Designing a small binder for ribosomal protein bS6

A tryptophan sits on one of the strands of bS6, a protein of the small ribosomal subunit, offering a broad aromatic ring to any partner. This protein, from Pseudomonadota, is our target.

Target sequence: MPLYETVIIARQDLASDDIDKLSEKFSKLITDDGGKVVSTEYWGLRNFAYKIKKYSRGHYILLNLDAKVSSVKELERVVGFNEDVLRCQIFKVEKHEEKTSLFVSTKASLAKSESKKDKKPTELDLKIASVRIEV

Starting binder, a helical miniprotein of 71 residues: SKEEKLAALRRKKRPFKFMFIANGMPYSEILEKQLEKVKSEEQFQQLFNQLEEIFKEEGLNFEAFKDFFNQ

Structure prediction before any mutation:
């Protein structure tokens, strides 16, 4: 089965019990559908560069999944409707050639925040392109 | 073991995704191309140092995410 990384940013005002319950809810959706949650990571309460839905911070949760694409699409849908979740993005890591599985990164799930306004290449992209990596 | 080292490097590149998402930015394909060039820890450090400077110049909150790279 393919491997996925699911990044979830949750509301600042959730308690640690709420974070645990949120993670368990999403994990159960995967396991009930025959998938596997390889690991769950909590990356802490972190400051945002810009407010997201009036919050200046959010909880970072990462689910490492071994699941079929249909299960992950359902997870994405469920996470996207959850009021405790500010942002979610799922990355396919199955092979390693390219992360060209952009069905999550091109989804409107992030467009509710900023992605629909800033689709143009930025000066940041140009600066990143000029980075030199020597042997 | 070489495949394992490359896998470890791929995991070290993971925090950049979090930084872009938290800053409300789509994850850059240009960054992916630069990350593809990284085949060693030394090359990772070269990329990391240059990106840190770029992000600071652009006013991005890089400092809040530096701990991600210590995982």

Every structure and outcome here comes from computation, with no experiment behind it. Each round applies one or more swaps to the working design, the best binder so far, and compares the two. At the outset, the binder has no reliably modelled position on the target.

Problem: In round 1, what does E36L + E57Q do in the binder's second and third helices?

Solution: The ranking stays about level. Two negative charges are gone, but the binder still finds no settled position, so the starting design stays.

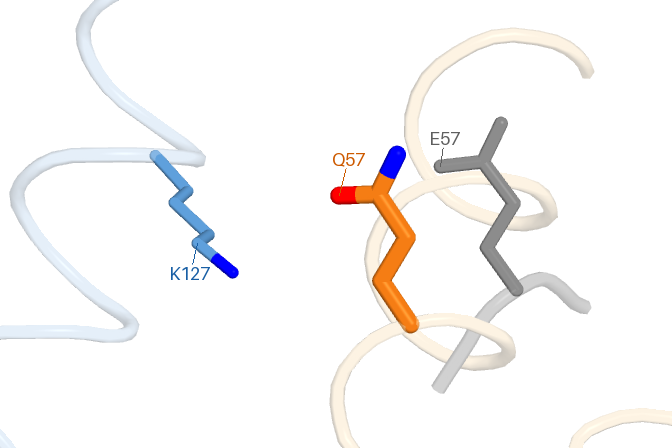
E57Q near target K127, with the old side chain in gray, the new one in orange and target residues in blue. Each close-up shows one of several predicted models, with close polar atoms joined by dashes; the discussion ignores those that don't recur across predictions.

Problem: Round 2 tries R14K + N61A, in the first helix and a loop. How does it fare?

Solution: It underperforms in silico and is dropped. Lysine keeps the charge at 14 and alanine removes an amide at 61, but neither design docks reliably, so no contact explains the loss.

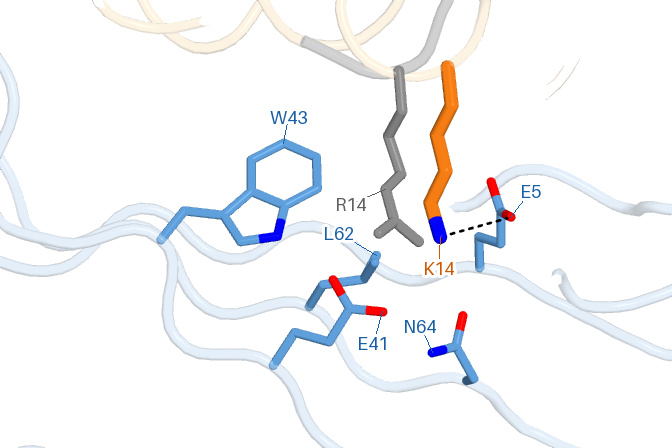
R14K with target E5, E41, W43, L62 and N64.

Problem: What comes of K17T + A64I, in the first and fourth helices, in round 3?

Solution: There is no appreciable predicted change. Trading a charge for a hydroxyl and adding hydrophobic bulk leaves the placement uncertain, and neither swap is kept.

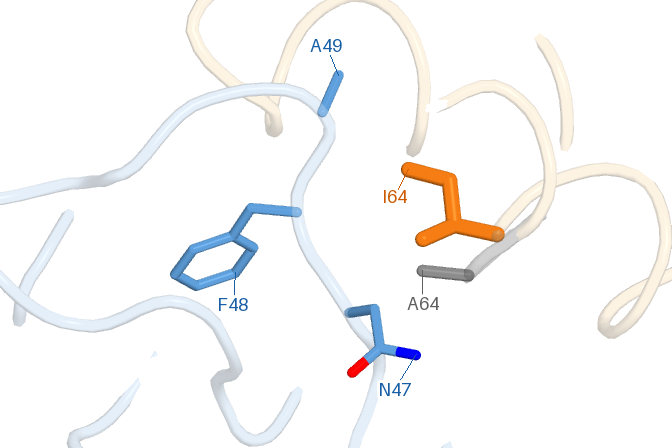
A64I with target N47, F48 and A49.

Problem: Round 4 makes the third helix more positive with Q46R + E58K. Does that matter?

Solution: The variant ranks about the same. The shift in charge yields no dependable interface and is set aside.

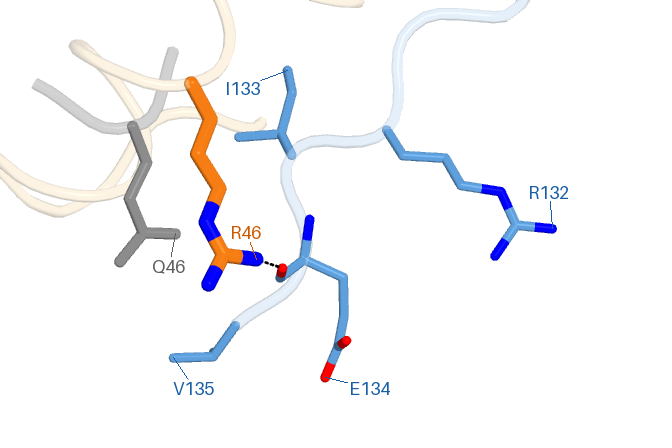
Q46R with target R132, I133, E134 and V135.

Problem: How about Q46L + F68S, in the third and fourth helices, in round 5?

Solution: The pair is predicted to be harmless but no help. One position turns hydrophobic and the other loses its ring, yet docking remains unresolved. The working design stands.

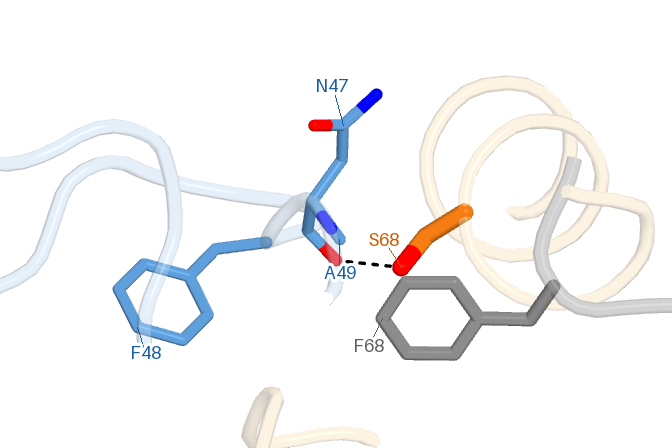
F68S with target N47, F48 and A49, the old binder laid onto the new pose.

Problem: Round 6 brings P26Y + F65T, in a loop and the fourth helix. What follows?

Solution: There is neither a predicted gain nor a loss. Adding a ring in one place and removing one elsewhere does not settle the binder, and both swaps are discarded.

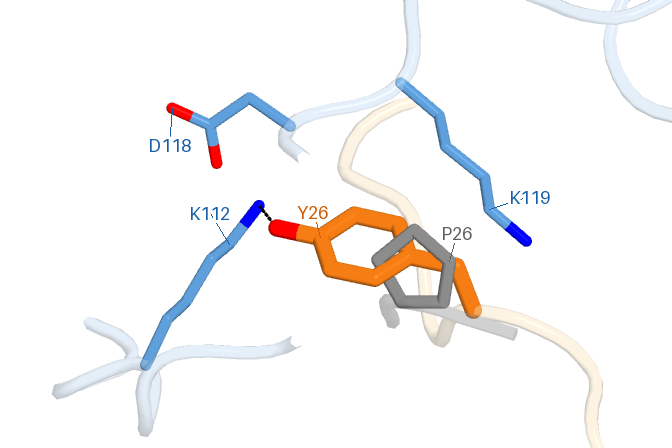
P26Y with target K112, D118 and K119.

Problem: What happens when round 7 reverses charges in the first two helices with R10E + E36R?

Solution: The ranking holds roughly steady. Net charge is unchanged, the placement stays doubtful, and the pair is left behind.

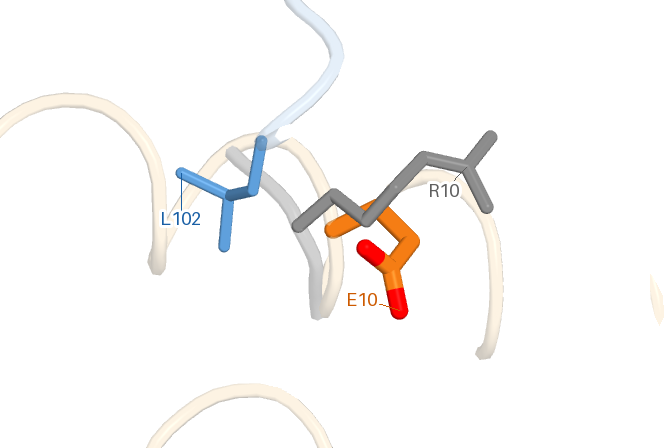
R10E with target L102, the old binder laid onto the new pose.

Problem: Round 8 tests P15I in the first helix. What is its effect?

Solution: It is predicted to be neutral. Isoleucine restores the backbone NH that proline lacks, but no trustworthy complex emerges, so the swap is not adopted.

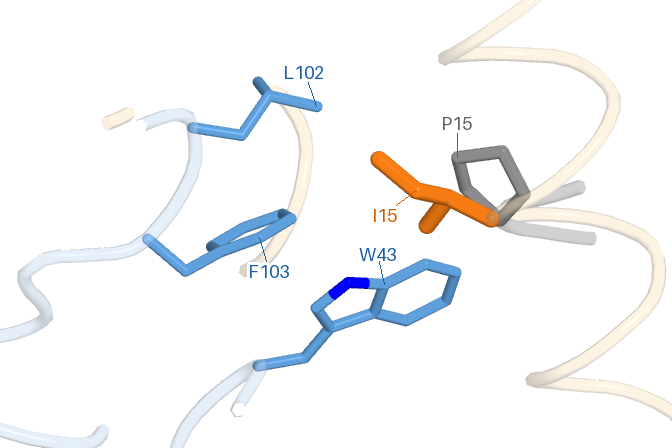
P15I with target W43, L102 and F103.

Problem: In round 9, how does K17R + F18Y perform in the same helix?

Solution: It ranks alongside the starting design, which stays. Both swaps are conservative, keeping a positive charge and an aromatic ring, and the binder's position is still unclear.

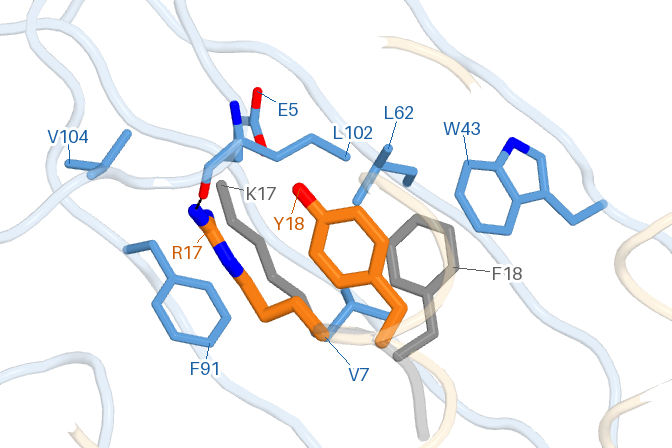
K17R + F18Y with target E5, V7, W43, L62, F91, L102 and V104.

Problem: What does round 10 get from P15I + F18Y?

Solution: This pair outperforms in silico and becomes the working design. The binder now docks convincingly. Its I15 rests against the target's tryptophan, W43, while its Y18 nestles among target E5, V7, W43 and F91 and hydrogen bonds to E5.

Tyrosine suits a hydrophobic patch with an acid at its edge, offering a ring to one and a hydroxyl to the other. P15I does nothing alone, and F18Y does nothing beside K17R, so the two may cooperate, although F18Y is never tested by itself.

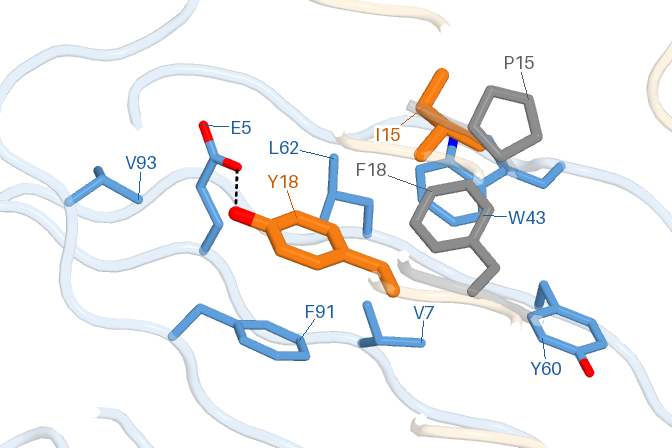
P15I + F18Y with target E5, V7, W43, Y60, L62, F91 and V93.

Problem: Round 11 stays in the first helix with I15V + N23W. How does the design respond?

Solution: It suffers a large predicted loss, and the pair is rejected. Before the swaps, binder I15 touches target W43, and binder N23 lies against target A49, hydrogen bonding to the backbone there and to Y50 and Y60. Afterward, the binder cannot be placed reliably. Valine may reach W43 less well, and tryptophan may be too bulky for a spot suited to a small amide. Either or both could be responsible.

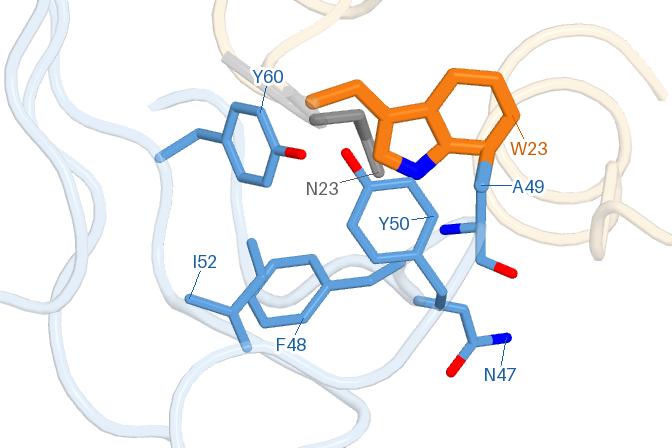
N23W with target N47, F48, A49, Y50, I52 and Y60.

Problem: What does E63N, in the fourth helix, do in round 12?

Solution: It is predicted to strengthen binding and joins the working design. It removes a negative charge, but neither side chain touches the target consistently, so the contacts do not explain the gain.

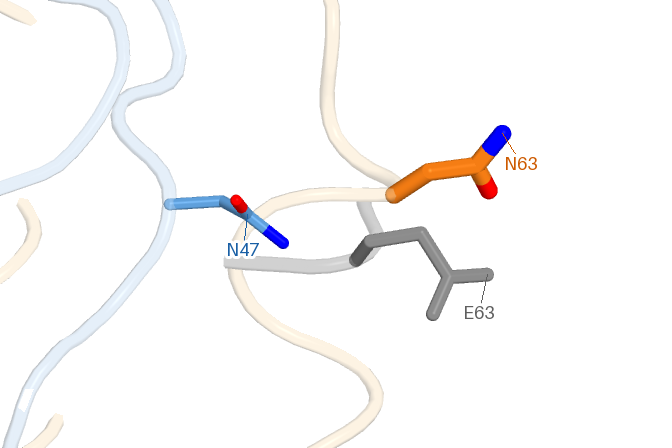
E63N with target N47.

Problem: Round 13 puts I54E into the third helix. Where does it rank?

Solution: It ranks lower, and isoleucine stays. Binder I54 leans on target K127 and I128, whereas glutamate touches only K127 and forms no salt bridge with it. Binder Q34 also loses touch with I128, though binder N61 gains a backbone hydrogen bond with target A49. The likely cost is poorer hydrophobic cover for I128.

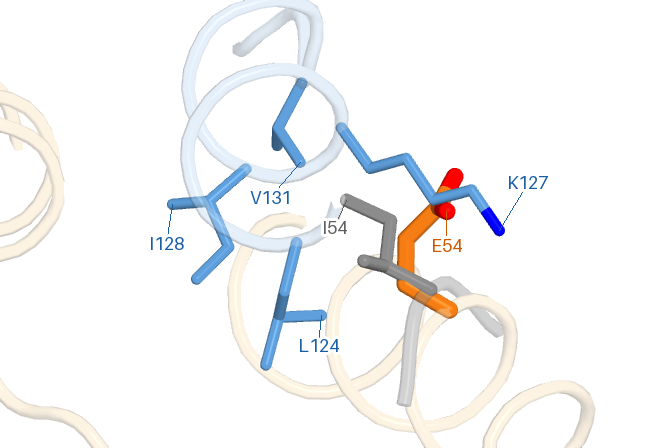
I54E with target L124, K127, I128 and V131.

Problem: In round 14, what is the effect of I30V + L31F in the second helix?

Solution: The result is a large predicted gain, and both swaps carry forward. Binder I30 touches target D125, I128 and A129, while the smaller valine keeps only A129. At 31, leucine touches I128, and phenylalanine extends to V131 as well.

Elsewhere, binder F20 and P26 move against I128, and P26 also meets D125. Binder S28 gives up its hydrogen bond to D125, and binder Q34 loses its hydrogen bond and packing with I128. Better hydrophobic enclosure of this target helix plausibly outweighs those losses, but the credit cannot be divided between the swaps.

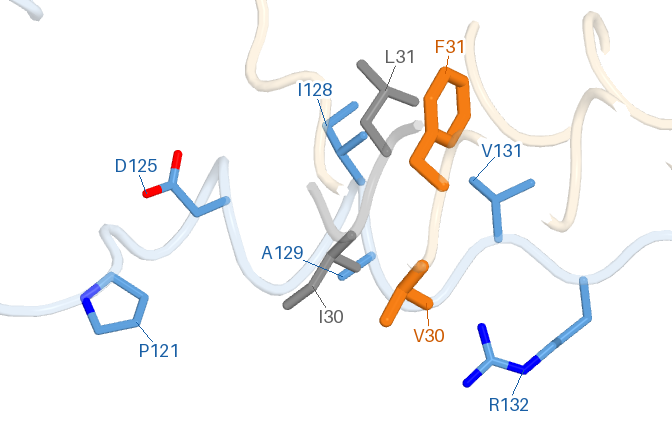
I30V + L31F with target P121, D125, I128, A129, V131 and R132.

Problem: Round 15 tries E58Q in the third helix. What difference does it make?

Solution: It is predicted to weaken binding sharply and is not kept. Binder E58 forms a salt bridge with target K127, despite lying near the like-charged E123. Glutamine still touches K127 but cannot make that bridge. Farther off, binder R14, K17 and Y18 lose contacts with target T100, while a few others appear, including binder S28's bond to D125.

With the shape nearly unchanged, the charge seems to be what matters. The indifference to E58K in round 4 probably reflects a binder with no settled interface to lose.

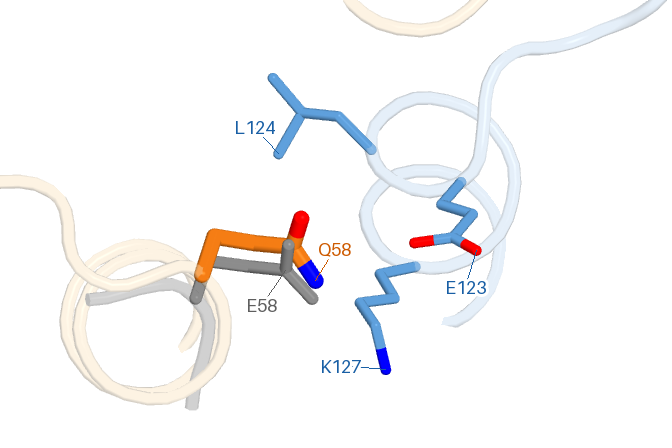
E58Q with target E123, L124 and K127.

Problem: How does I21Q + E57Q, in the first and third helices, fare in round 16?

Solution: It underperforms badly in silico and is discarded. Binder I21 touches target F91 and makes a backbone hydrogen bond to Q89, while glutamine keeps only the F91 contact. At 57, a salt bridge with target K127 becomes a hydrogen bond. Binder R14 and K17 also lose contacts around target E98 and T100, despite new ones for binder G24, S28 and V30.

A polar group against F91 and a weaker pairing with K127 could both hurt. E57Q appears in the neutral round 1 too, but that undocked binder cannot tell us which swap matters here.

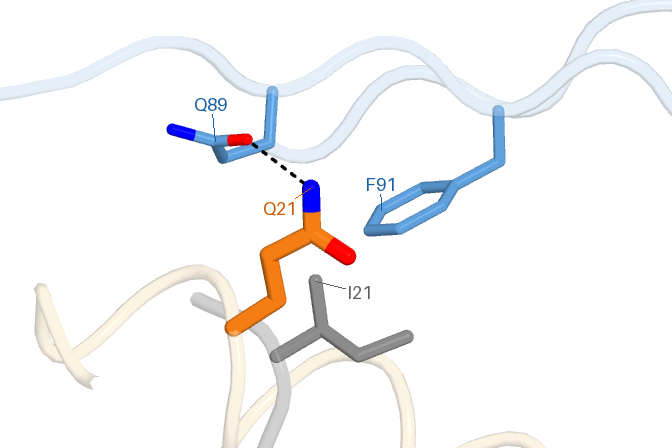
I21Q with target Q89 and F91.

The best design overall comes from round 14 and carries P15I + F18Y + I30V + L31F + E63N. It ranks far above the start, with a confidently predicted interface.

Final sequence: SKEEKLAALRRKKRIFKYMFIANGMPYSEVFEKQLEKVKSEEQFQQLFNQLEEIFKEEGLNFNAFKDFFNQ

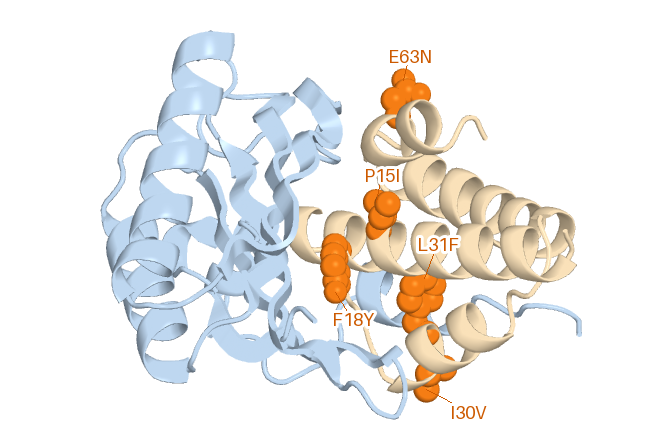
The final complex, with the target in pale blue, the binder in pale orange and side chains that differ from the start as orange spheres.

The predictions favor a binder that covers two regions of this target. On the strands around W43 and F91, they favor hydrophobic side chains at binder positions 15 and 21, with a tyrosine at 18 that also hydrogen bonds to target E5 and T100. Binder R11 and R14 form salt bridges with target E41 and E5, and a compact amide at 23 reaches target A49 and Y60.

Around the target's I128, A129 and V131, they favor a hydrophobic cluster of binder F20, P26, V30, F31 and I54, with acids at 57 and 58 to pair with target K127. Asparagine is preferred to glutamate at 63, for reasons unknown.

They argue against putting a charge at 54 or neutralizing 58. With less certainty, since these swaps come in pairs, they also discourage shrinking 15, enlarging 23, making 21 polar and neutralizing 57.